A nanobody on the acidic, leucine-rich face of a bacterial receiver domain

The target is a response regulator receiver domain from Pseudomonadota, a member of a family of signalling modules that are typically switched by phosphorylation of an aspartate. Its sequence is: MPMDASPNHVARLTGKRVLVVEDEALVSMLIEDELRDAGAEVVGPAISVDDALRLVETAATAGGISAAVLDINLDGQHVAPVADQLAALNVPFLFATGYGANYDVGGHGAVPVVQKPFDLEQLVATVEALACASTRR

The binder is a nanobody, a single antibody domain that meets its target mainly through three variable loops, the CDRs. The starting design is: QVQLQESGGGLVQAGGSLRLSCAASGNASSIRAMGWYRQAPGKEREFVAGISNTGSLIADSVKGRFTISRDNAKNTVYLQMNSLKPEDTAVYYCAARIPGVPTLYWGQGTQVTVSS

Predicted starting complex, target first:
Amino acid sequence: MPMDASPNHVARLTGKRVLVVEDEALVSMLIEDELRDAGAEVVGPAISVDDALRLVETAATAGGISAAVLDINLDGQHVAPVADQLAALNVPFLFATGYGANYDVGGHGAVPVVQKPFDLEQLVATVEALACASTRR
Amino acid sequence: QVQLQESGGGLVQAGGSLRLSCAASGNASSIRAMGWYRQAPGKEREFVAGISNTGSLIADSVKGRFTISRDNAKNTVYLQMNSLKPEDTAVYYCAARIPGVPTLYWGQGTQVTVSS
Repeated sequence: MPMDASPNHVARLTGKRVLVVEDEALVSMLIEDELRDAGAEVVGPAISVDDALRLVETAATAGGISAAVLDINLDGQHVAPVADQLAALNVPFLFATGYGANYDVGGHGAVPVVQKPFDLEQLVATVEALACASTRR
Repeated sequence: QVQLQESGGGLVQAGGSLRLSCAASGNASSIRAMGWYRQAPGKEREFVAGISNTGSLIADSVKGRFTISRDNAKNTVYLQMNSLKPEDTAVYYCAARIPGVPTLYWGQGTQVTVSS
């Protein structure tokens, strides 16, 4: 096999801008590390619904968002408004949820769900599938 | 198993500085992110600063005054606190995140008291 010295995830998300909405900072930093390691630019992270909504609006004029990672469990906040806005902008996203948690996805039942604690390769693969599918349009 | 030991807390006058240290031992090589949280009397524990392999994050409430750094050879993370205010008075906790573990590892905490 030809030896490619590049890490096997570097090209997967190159040129993609990924929004991260997560209120637990050290979880957010792990997600950001894996996305950046795969070549993505991280938008945020946003720790609240209001912060996320502002970032989505700002990013729409500054290069857009290729995909988003949304924590369903934003410490007493409904994540659905962020999902609604992303859907309206045709930005694909996934939900992250805690083990055994009940959740309300606000009419976004077909959206992929990744369970915490993350398999970080599964997370990156899911983001890649979302970001690359949308760019084929 | 990871153990975290904080040091460097104490009493300081407003406008002063302190440097907190958090040394990790045990299975410390599995830690991918470390950081600081604080809890003031009557309040919930809140994030202050974190550091990982690719970057750092500082809470907005302390941005410009606090910085975080680490010494990988010592498995130690530092919180440099400058321009301290009475509202920074809290117990400061070191925390560590290992991928695949659902909860944070916590230190015992170190008291920081900023007198006006």

Residues in both chains are numbered sequentially along the sequences shown, so the nanobody numbers do not follow an antibody numbering scheme. The structures and the changes in binding described here are all computed from models, and none has been tested in the laboratory.

In the starting model, the nanobody sits mainly on a helical stretch of the target running from Ala25 to Asp37. This surface has two characters. Leu26, Met29 and Leu30 of the target offer a greasy patch, while its Glu24, Asp33, Glu34 and Asp37 supply negative charge around it. A second, smaller contact area lies at the target's Pro117, Phe118, Asp119 and Leu120.

Each CDR has its own share of this surface. In CDR1, the binder's Arg32 forms a salt bridge with the target's Glu34 and lies against its Leu30, while the binder's Ala33 touches Leu26 and Leu30. In CDR2, Ser52 and Thr54 of the binder both hydrogen-bond to the target's Asp33, and Leu57 rests on Met29. In CDR3, the binder's Arg97 pairs with the target's Glu24, Pro99 meets Leu120, Pro102 meets Pro117, and Leu104 meets Leu26. The framework helps too: the binder's Tyr37 and Phe47 cover the target's Leu26 and Ala25. One framework residue, the binder's Glu44, lies close to the target's Asp75, which carries the same negative charge.

The first step makes one mutation in CDR2, Thr54→Arg. It brings a predicted gain, and the mutated design becomes the current lead. Thr54 is a short polar residue that hydrogen-bonds to the target's Asp33. Arg54 gives up that hydrogen bond but still lies against Asp33, reaches the target's Arg36, and forms a salt bridge with its Asp37. A likely reason for the gain is that a long, positively charged side chain suits a surface rich in aspartate.

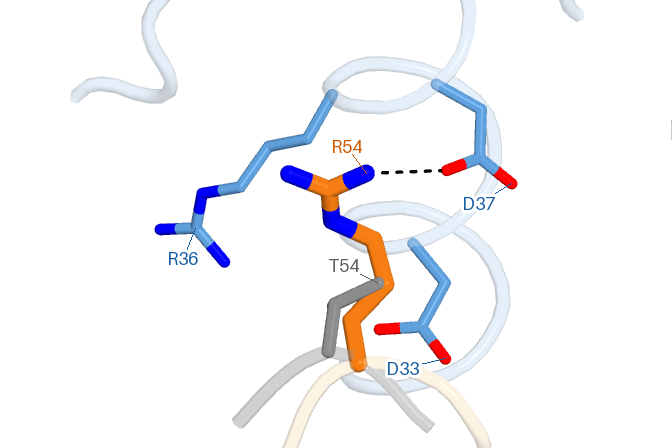
Close-up of Thr54→Arg, with the old side chain in gray, the new one in orange, and the target's Asp33, Arg36 and Asp37 in blue. Here and below, any dashes link polar atoms that lie close in one sampled model; some don't hold up in repeat predictions, and the text doesn't count them.

The next step turns to CDR3 with Gly100→Phe. Computed binding goes down by a large margin, so the current lead keeps Gly100. In the lead, the backbone of Gly100 hydrogen-bonds to the backbone of the target's Phe118. With Phe100 that bond is absent, and the new ring lies against the target's Asp119 instead. Two contacts elsewhere also disappear: the binder's Ala33 with Leu26, and its Pro99 with Leu120. Perhaps the bulky ring, added on its own, disturbs the way the neighboring parts settle.

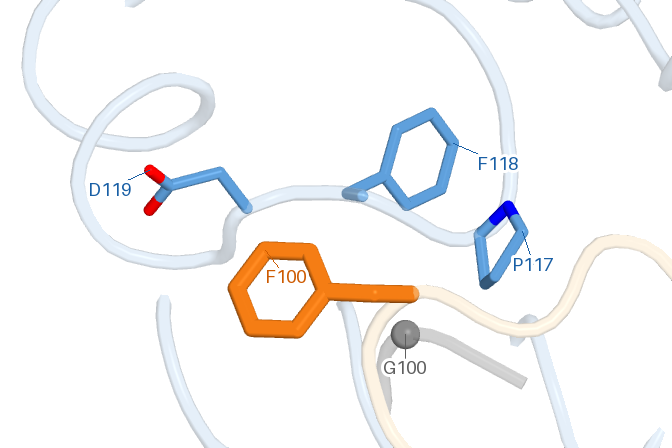
Close-up of Gly100→Phe, with the target's Pro117, Phe118 and Asp119.

Three mutations come together in the following step: Met34→Asn in CDR1, and Gly50→Asn and Ser52→Gly in CDR2. The result is a large predicted loss, and the current lead stands. Before the change, Met34 and Gly50 lie only at the edge of contact, near the target's Leu26, with Gly50 also near Met29. Ser52 does more, hydrogen-bonding to the target's Asp33. The triple mutant is no longer placed on the target with confidence, so its new contacts cannot be read. Losing the serine's hydroxyl may contribute, since glycine has no side chain to replace it, but the three effects cannot be separated.

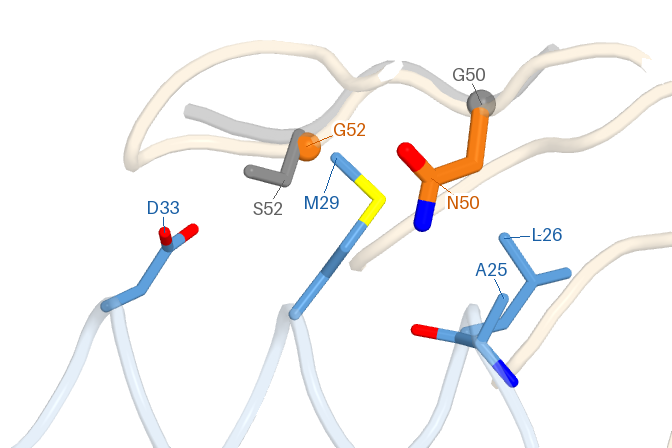
Close-up of Gly50→Asn and Ser52→Gly, laid onto the earlier design's pose, with the target's Ala25, Leu26, Met29 and Asp33.

Pro99→Arg, in CDR3, is tested alone. It causes a large predicted loss and is not carried forward. Pro99 of the current lead nestles against two target leucines, Leu30 and Leu120. With Arg99, the model gives no trustworthy placement of the nanobody. A plausible reading is that a charged side chain is a poor replacement for a compact, nonpolar one beside those leucines.

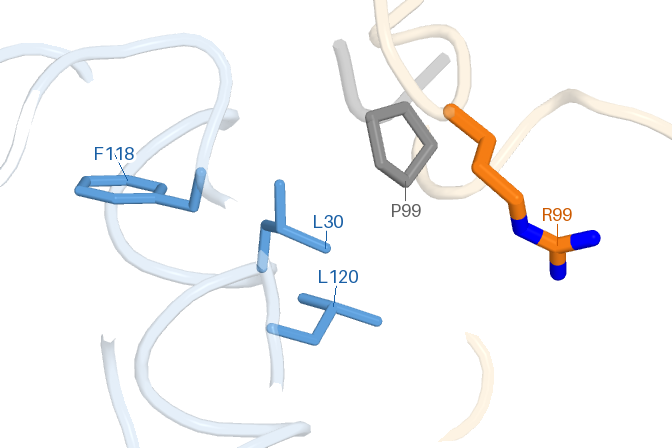
Close-up of Pro99→Arg, with the target's Leu30, Phe118 and Leu120.

Another triple change follows: Arg32→Tyr and Ala33→Phe in CDR1, with Val101→Tyr in CDR3. Computed binding drops sharply, and the current lead is kept. Arg32 had paired with the target's Glu34 while covering Leu30, Ala33 had touched Leu26, and Val101 had only grazed Pro117. Once again the mutant has no reliable pose. Tyrosine cannot replace the positive charge that faces Glu34, which may be part of the problem, though the two added aromatic rings are equally open to suspicion.

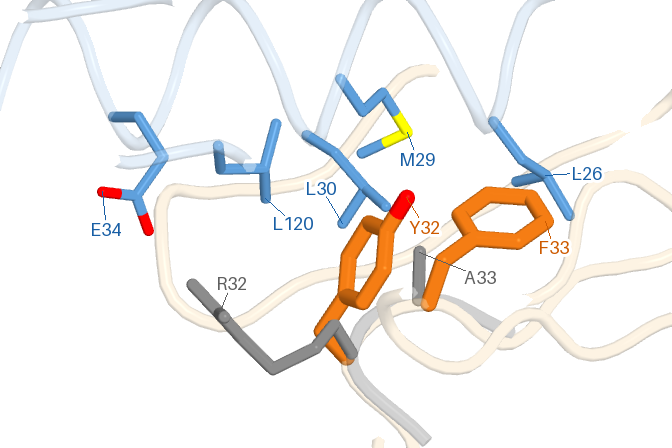
Close-up of Arg32→Tyr and Ala33→Phe, laid onto the earlier design's pose, with the target's Leu26, Met29, Leu30, Glu34 and Leu120.

Now Ala33→Val in CDR1 is combined with Arg97→Leu and Gly100→Phe in CDR3. This trio gives a predicted gain, and it becomes the current lead. Ala33 touched only the target's Leu26, whereas Val33 reaches Leu26, Met29 and Leu30. Arg97, which in the previous lead lay on Leu26 and Leu30 without its original salt bridge to Glu24, becomes a leucine that covers Leu26, Val27 and Leu30. Phe100 lies on the target's Phe118 and Asp119, again without the glycine's backbone hydrogen bond, and the binder's Tyr37 now touches Glu24. The fuller nonpolar cover over the target's greasy patch probably helps. Still, the gain belongs to the set: Gly100→Phe alone brought a loss in the earlier lead, and the other two have not been isolated.

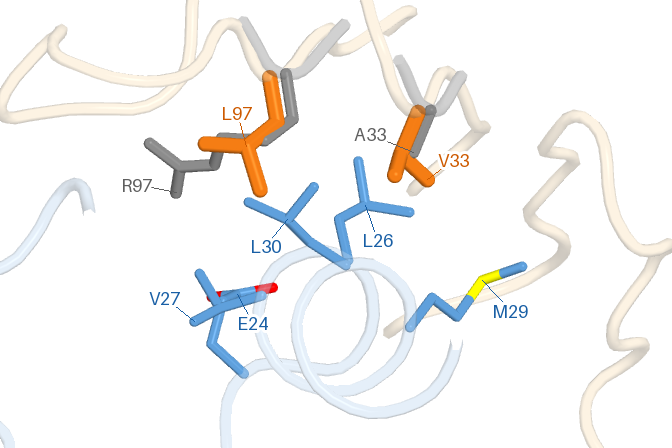
Close-up of Arg97→Leu and Ala33→Val, with the target's Glu24, Leu26, Val27, Met29 and Leu30.

Val101→Ser, in CDR3, comes next. Computed binding is essentially unchanged, and the current lead keeps its valine. Both side chains make only marginal contact with the target's Pro117, so exchanging a nonpolar residue for a small polar one probably has little to act on.

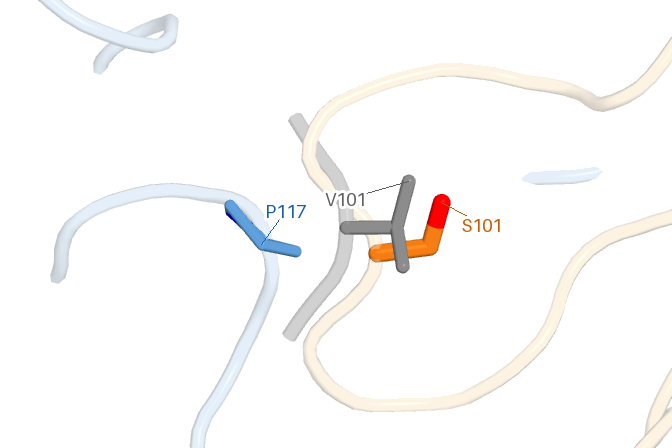
Close-up of Val101→Ser, with the target's Pro117.

At the far end of CDR3, Leu104→Glu is tried. There is no real predicted change, and the mutation is not adopted. Leu104 lies against the target's Glu24 and Leu26, while Glu104 holds no steady contact with the target. The binder's Phe47 picks up contact with Leu26, which may offset some of the loss, even as the binder's Leu97 lets go of Leu30.

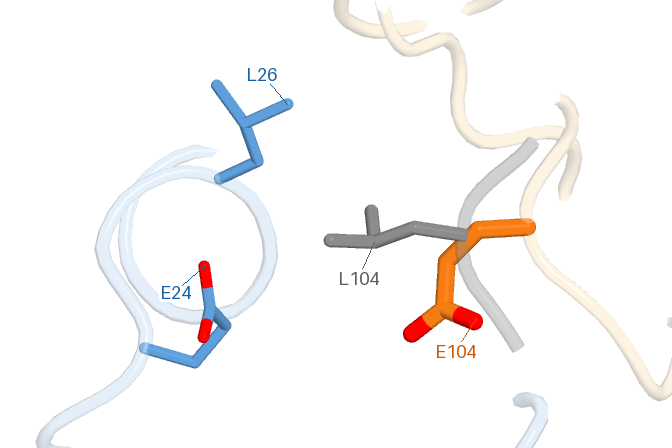
Close-up of Leu104→Glu, with the target's Glu24 and Leu26.

The next step returns to CDR2 with Arg54→Tyr. It produces a predicted loss, so Arg54 remains in the current lead. On paper the tyrosine looks well connected: it touches the target's Asp33, Arg36 and Asp37, and hydrogen-bonds to both the side chain and the backbone of Asp37. What it lacks is the arginine's positive charge, and with it the salt bridge to Asp37. That loss of charge is the likeliest explanation, and a reminder that a longer list of contacts need not mean stronger predicted binding.

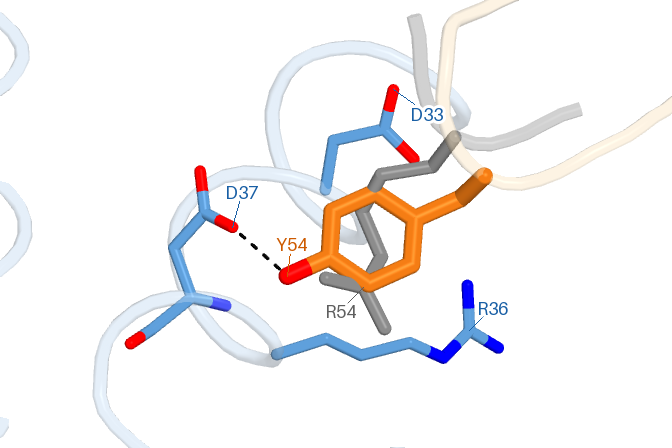
Close-up of Arg54→Tyr, with the target's Asp33, Arg36 and Asp37.

Arg54→Tyr appears again, this time with Val33→Leu in CDR1 and Leu97→Ile in CDR3. Computed binding goes down, and the current lead is unchanged. Tyr54 makes the same contacts as when it was tested alone. Leu33 keeps the target's Met29 and Leu30 but loses Leu26, while Ile97 still covers Leu26, Val27 and Leu30. Since Arg54→Tyr is unfavorable by itself, it may account for much of the loss; what the other two add cannot be told from this step.

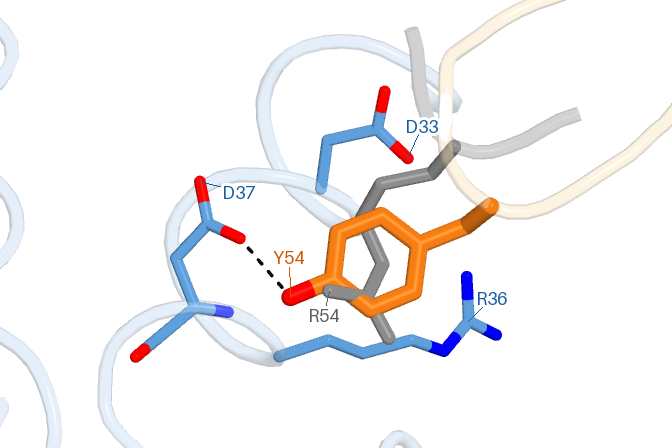
Close-up of Arg54→Tyr in the triple mutant, with the target's Asp33, Arg36 and Asp37.

Leu104→Ala trims the same CDR3 leucine that was earlier changed to glutamate. The prediction barely moves, and Leu104 stays. Ala104 makes no lasting contact with the target, and the binder's Phe100 also loses its contact with Phe118. The small side chain is evidently too short to replace the leucine's contacts, yet their loss costs little in the model, just as it did with glutamate.

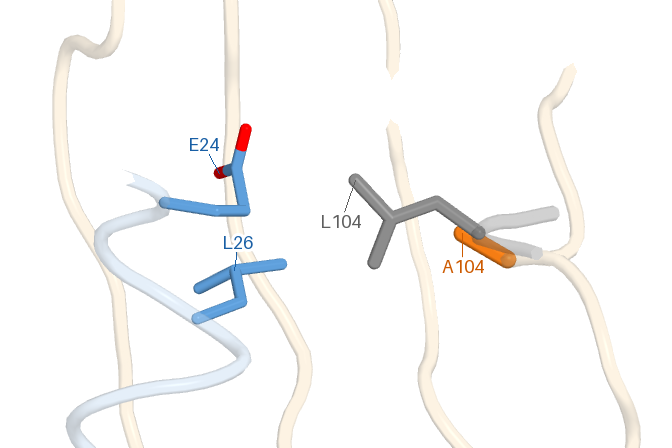
Close-up of Leu104→Ala, with the target's Glu24 and Leu26.

The following step joins Gly50→Ala in CDR2 with Ala95→Ile and Leu97→Arg in CDR3. A large predicted loss results, and none of the three is kept. Several contacts look good: Ala50 and Ile95 both meet the target's Leu26, and Arg97 forms a salt bridge with Glu24 while still covering Leu26, Val27 and Leu30. Against that, the binder's Tyr37 loses its contacts with Glu24, including a hydrogen bond, and its Leu57 leaves Met29. These losses hardly seem to explain so large a drop, and no single mutation can be blamed.

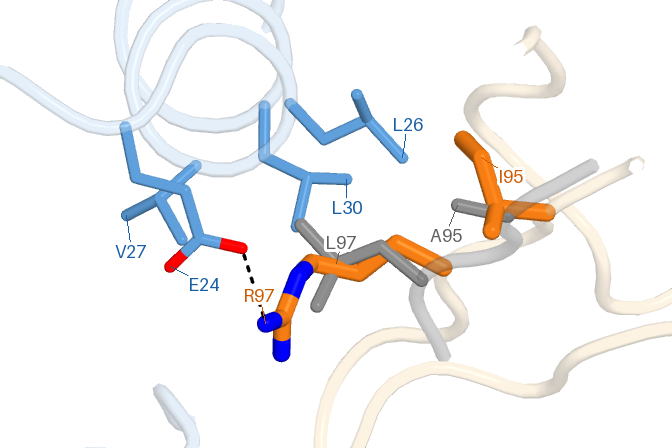
Close-up of Leu97→Arg and Ala95→Ile, with the target's Glu24, Leu26, Val27 and Leu30.

Leu97→Ile is now made alone. Computed binding holds level, and the current lead keeps leucine. Ile97 still covers the target's Leu26 and Val27, but touches Pro117 rather than Leu30. The two side chains are similar in size and equally nonpolar, which fits the even result.

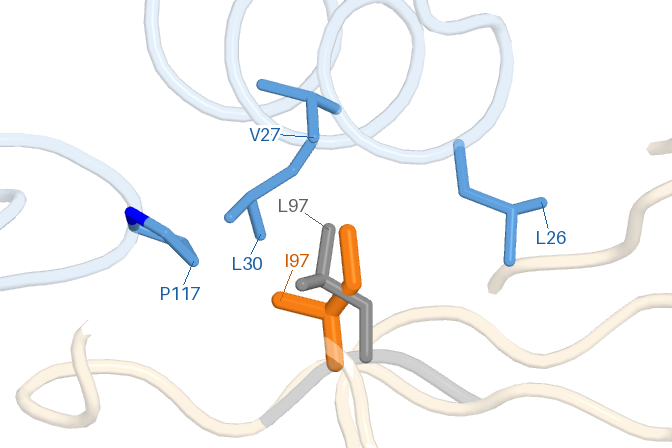
Close-up of Leu97→Ile, with the target's Leu26, Val27, Leu30 and Pro117.

Gly50→Met puts a long side chain at the base of CDR2. The outcome is a large predicted loss, and Gly50 is retained. The glycine sits at the margin of the target's Leu26 and Met29; with methionine there, the model cannot settle on a dependable pose. Although methionine is nonpolar like its surroundings, it is probably too large for this spot.

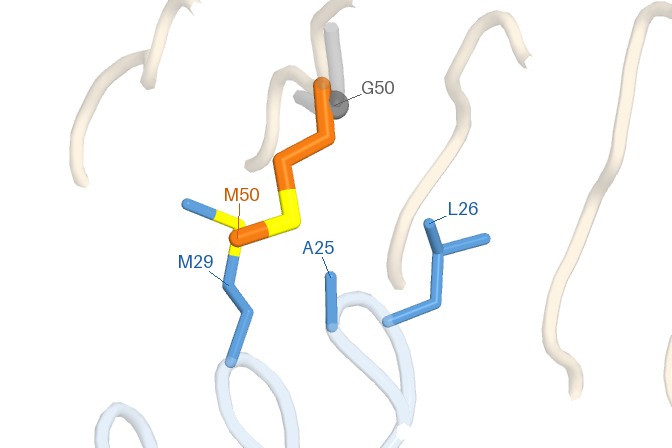
Close-up of Gly50→Met, with the target's Ala25, Leu26 and Met29.

Ser52→Asn tests another polar side chain in CDR2. It leads to a predicted loss, and the current lead keeps Ser52. The serine's hydrogen bond to the target's Asp33 is replaced by one from Asn52 to the backbone of Met29, along with contact against Met29 itself. The binder's Arg32 gains a salt bridge with Asp33, but its Pro99 loses Leu120. The larger asparagine seems unable to stand in for the compact serine.

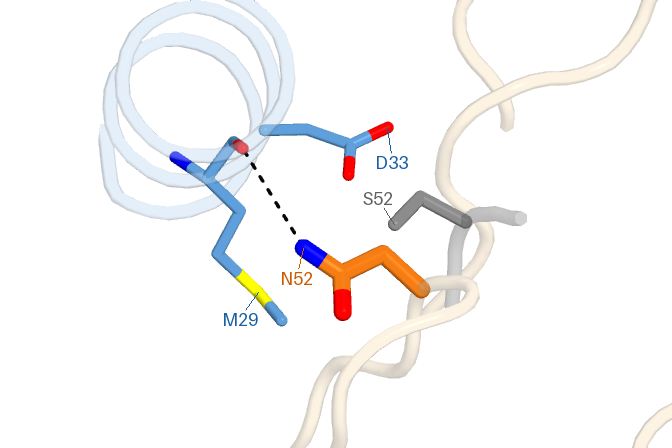
Close-up of Ser52→Asn, with the target's Met29 and Asp33.

With all the steps told, the best design overall is the one carrying Thr54→Arg, Ala33→Val, Arg97→Leu and Gly100→Phe. Its computed binding is far better than that of the starting design, though the model is only moderately confident in its interface. Its sequence is: QVQLQESGGGLVQAGGSLRLSCAASGNASSIRVMGWYRQAPGKEREFVAGISNRGSLIADSVKGRFTISRDNAKNTVYLQMNSLKPEDTAVYYCAALIPFVPTLYWGQGTQVTVSS

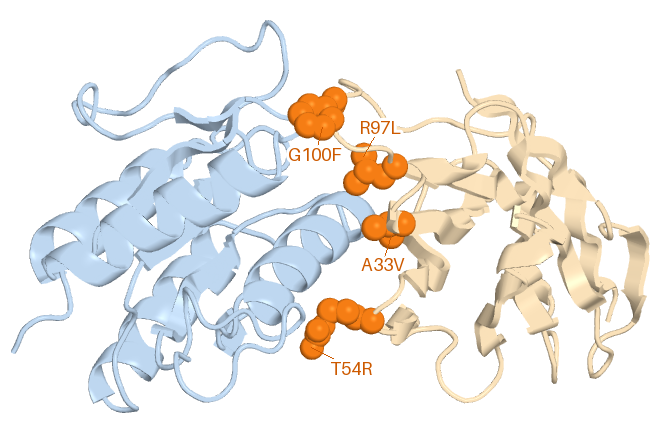
The whole final complex, with the target in pale blue, the binder in pale orange, and the side chains that differ from the start as orange spheres.

What, then, does this target want from a binder? The predictions favor positive charge facing its acidic residues. Arginine at binder position 54, near the target's Asp33 and Asp37, is the clearest case, ahead of both threonine and tyrosine. Arg32, opposite Glu34, looks worth keeping, although it was replaced only alongside other mutations.

Over the target's Leu26, Val27, Met29 and Leu30, they favor nonpolar side chains of moderate size. Leucine and isoleucine serve equally well at binder position 97, and valine at 33 belongs to the best set, though its own share is unknown. Pro99 is best left as a compact, nonpolar residue. Phe100 is favored only in the company of Val33 and Leu97, not as a lone addition to the earlier lead.

In CDR2, the predictions favor keeping Ser52 small and able to hydrogen-bond to Asp33, and leaving Gly50 without a side chain: methionine there does serious harm alone, while asparagine and alanine were seen only in losing combinations. Positions 101 and 104 are more forgiving, since serine at the first, and glutamate or alanine at the second, change little. The things to avoid are bulk at position 50, charge at position 99, and trading the arginine at 54 for a neutral residue, however many hydrogen bonds its replacement appears to make.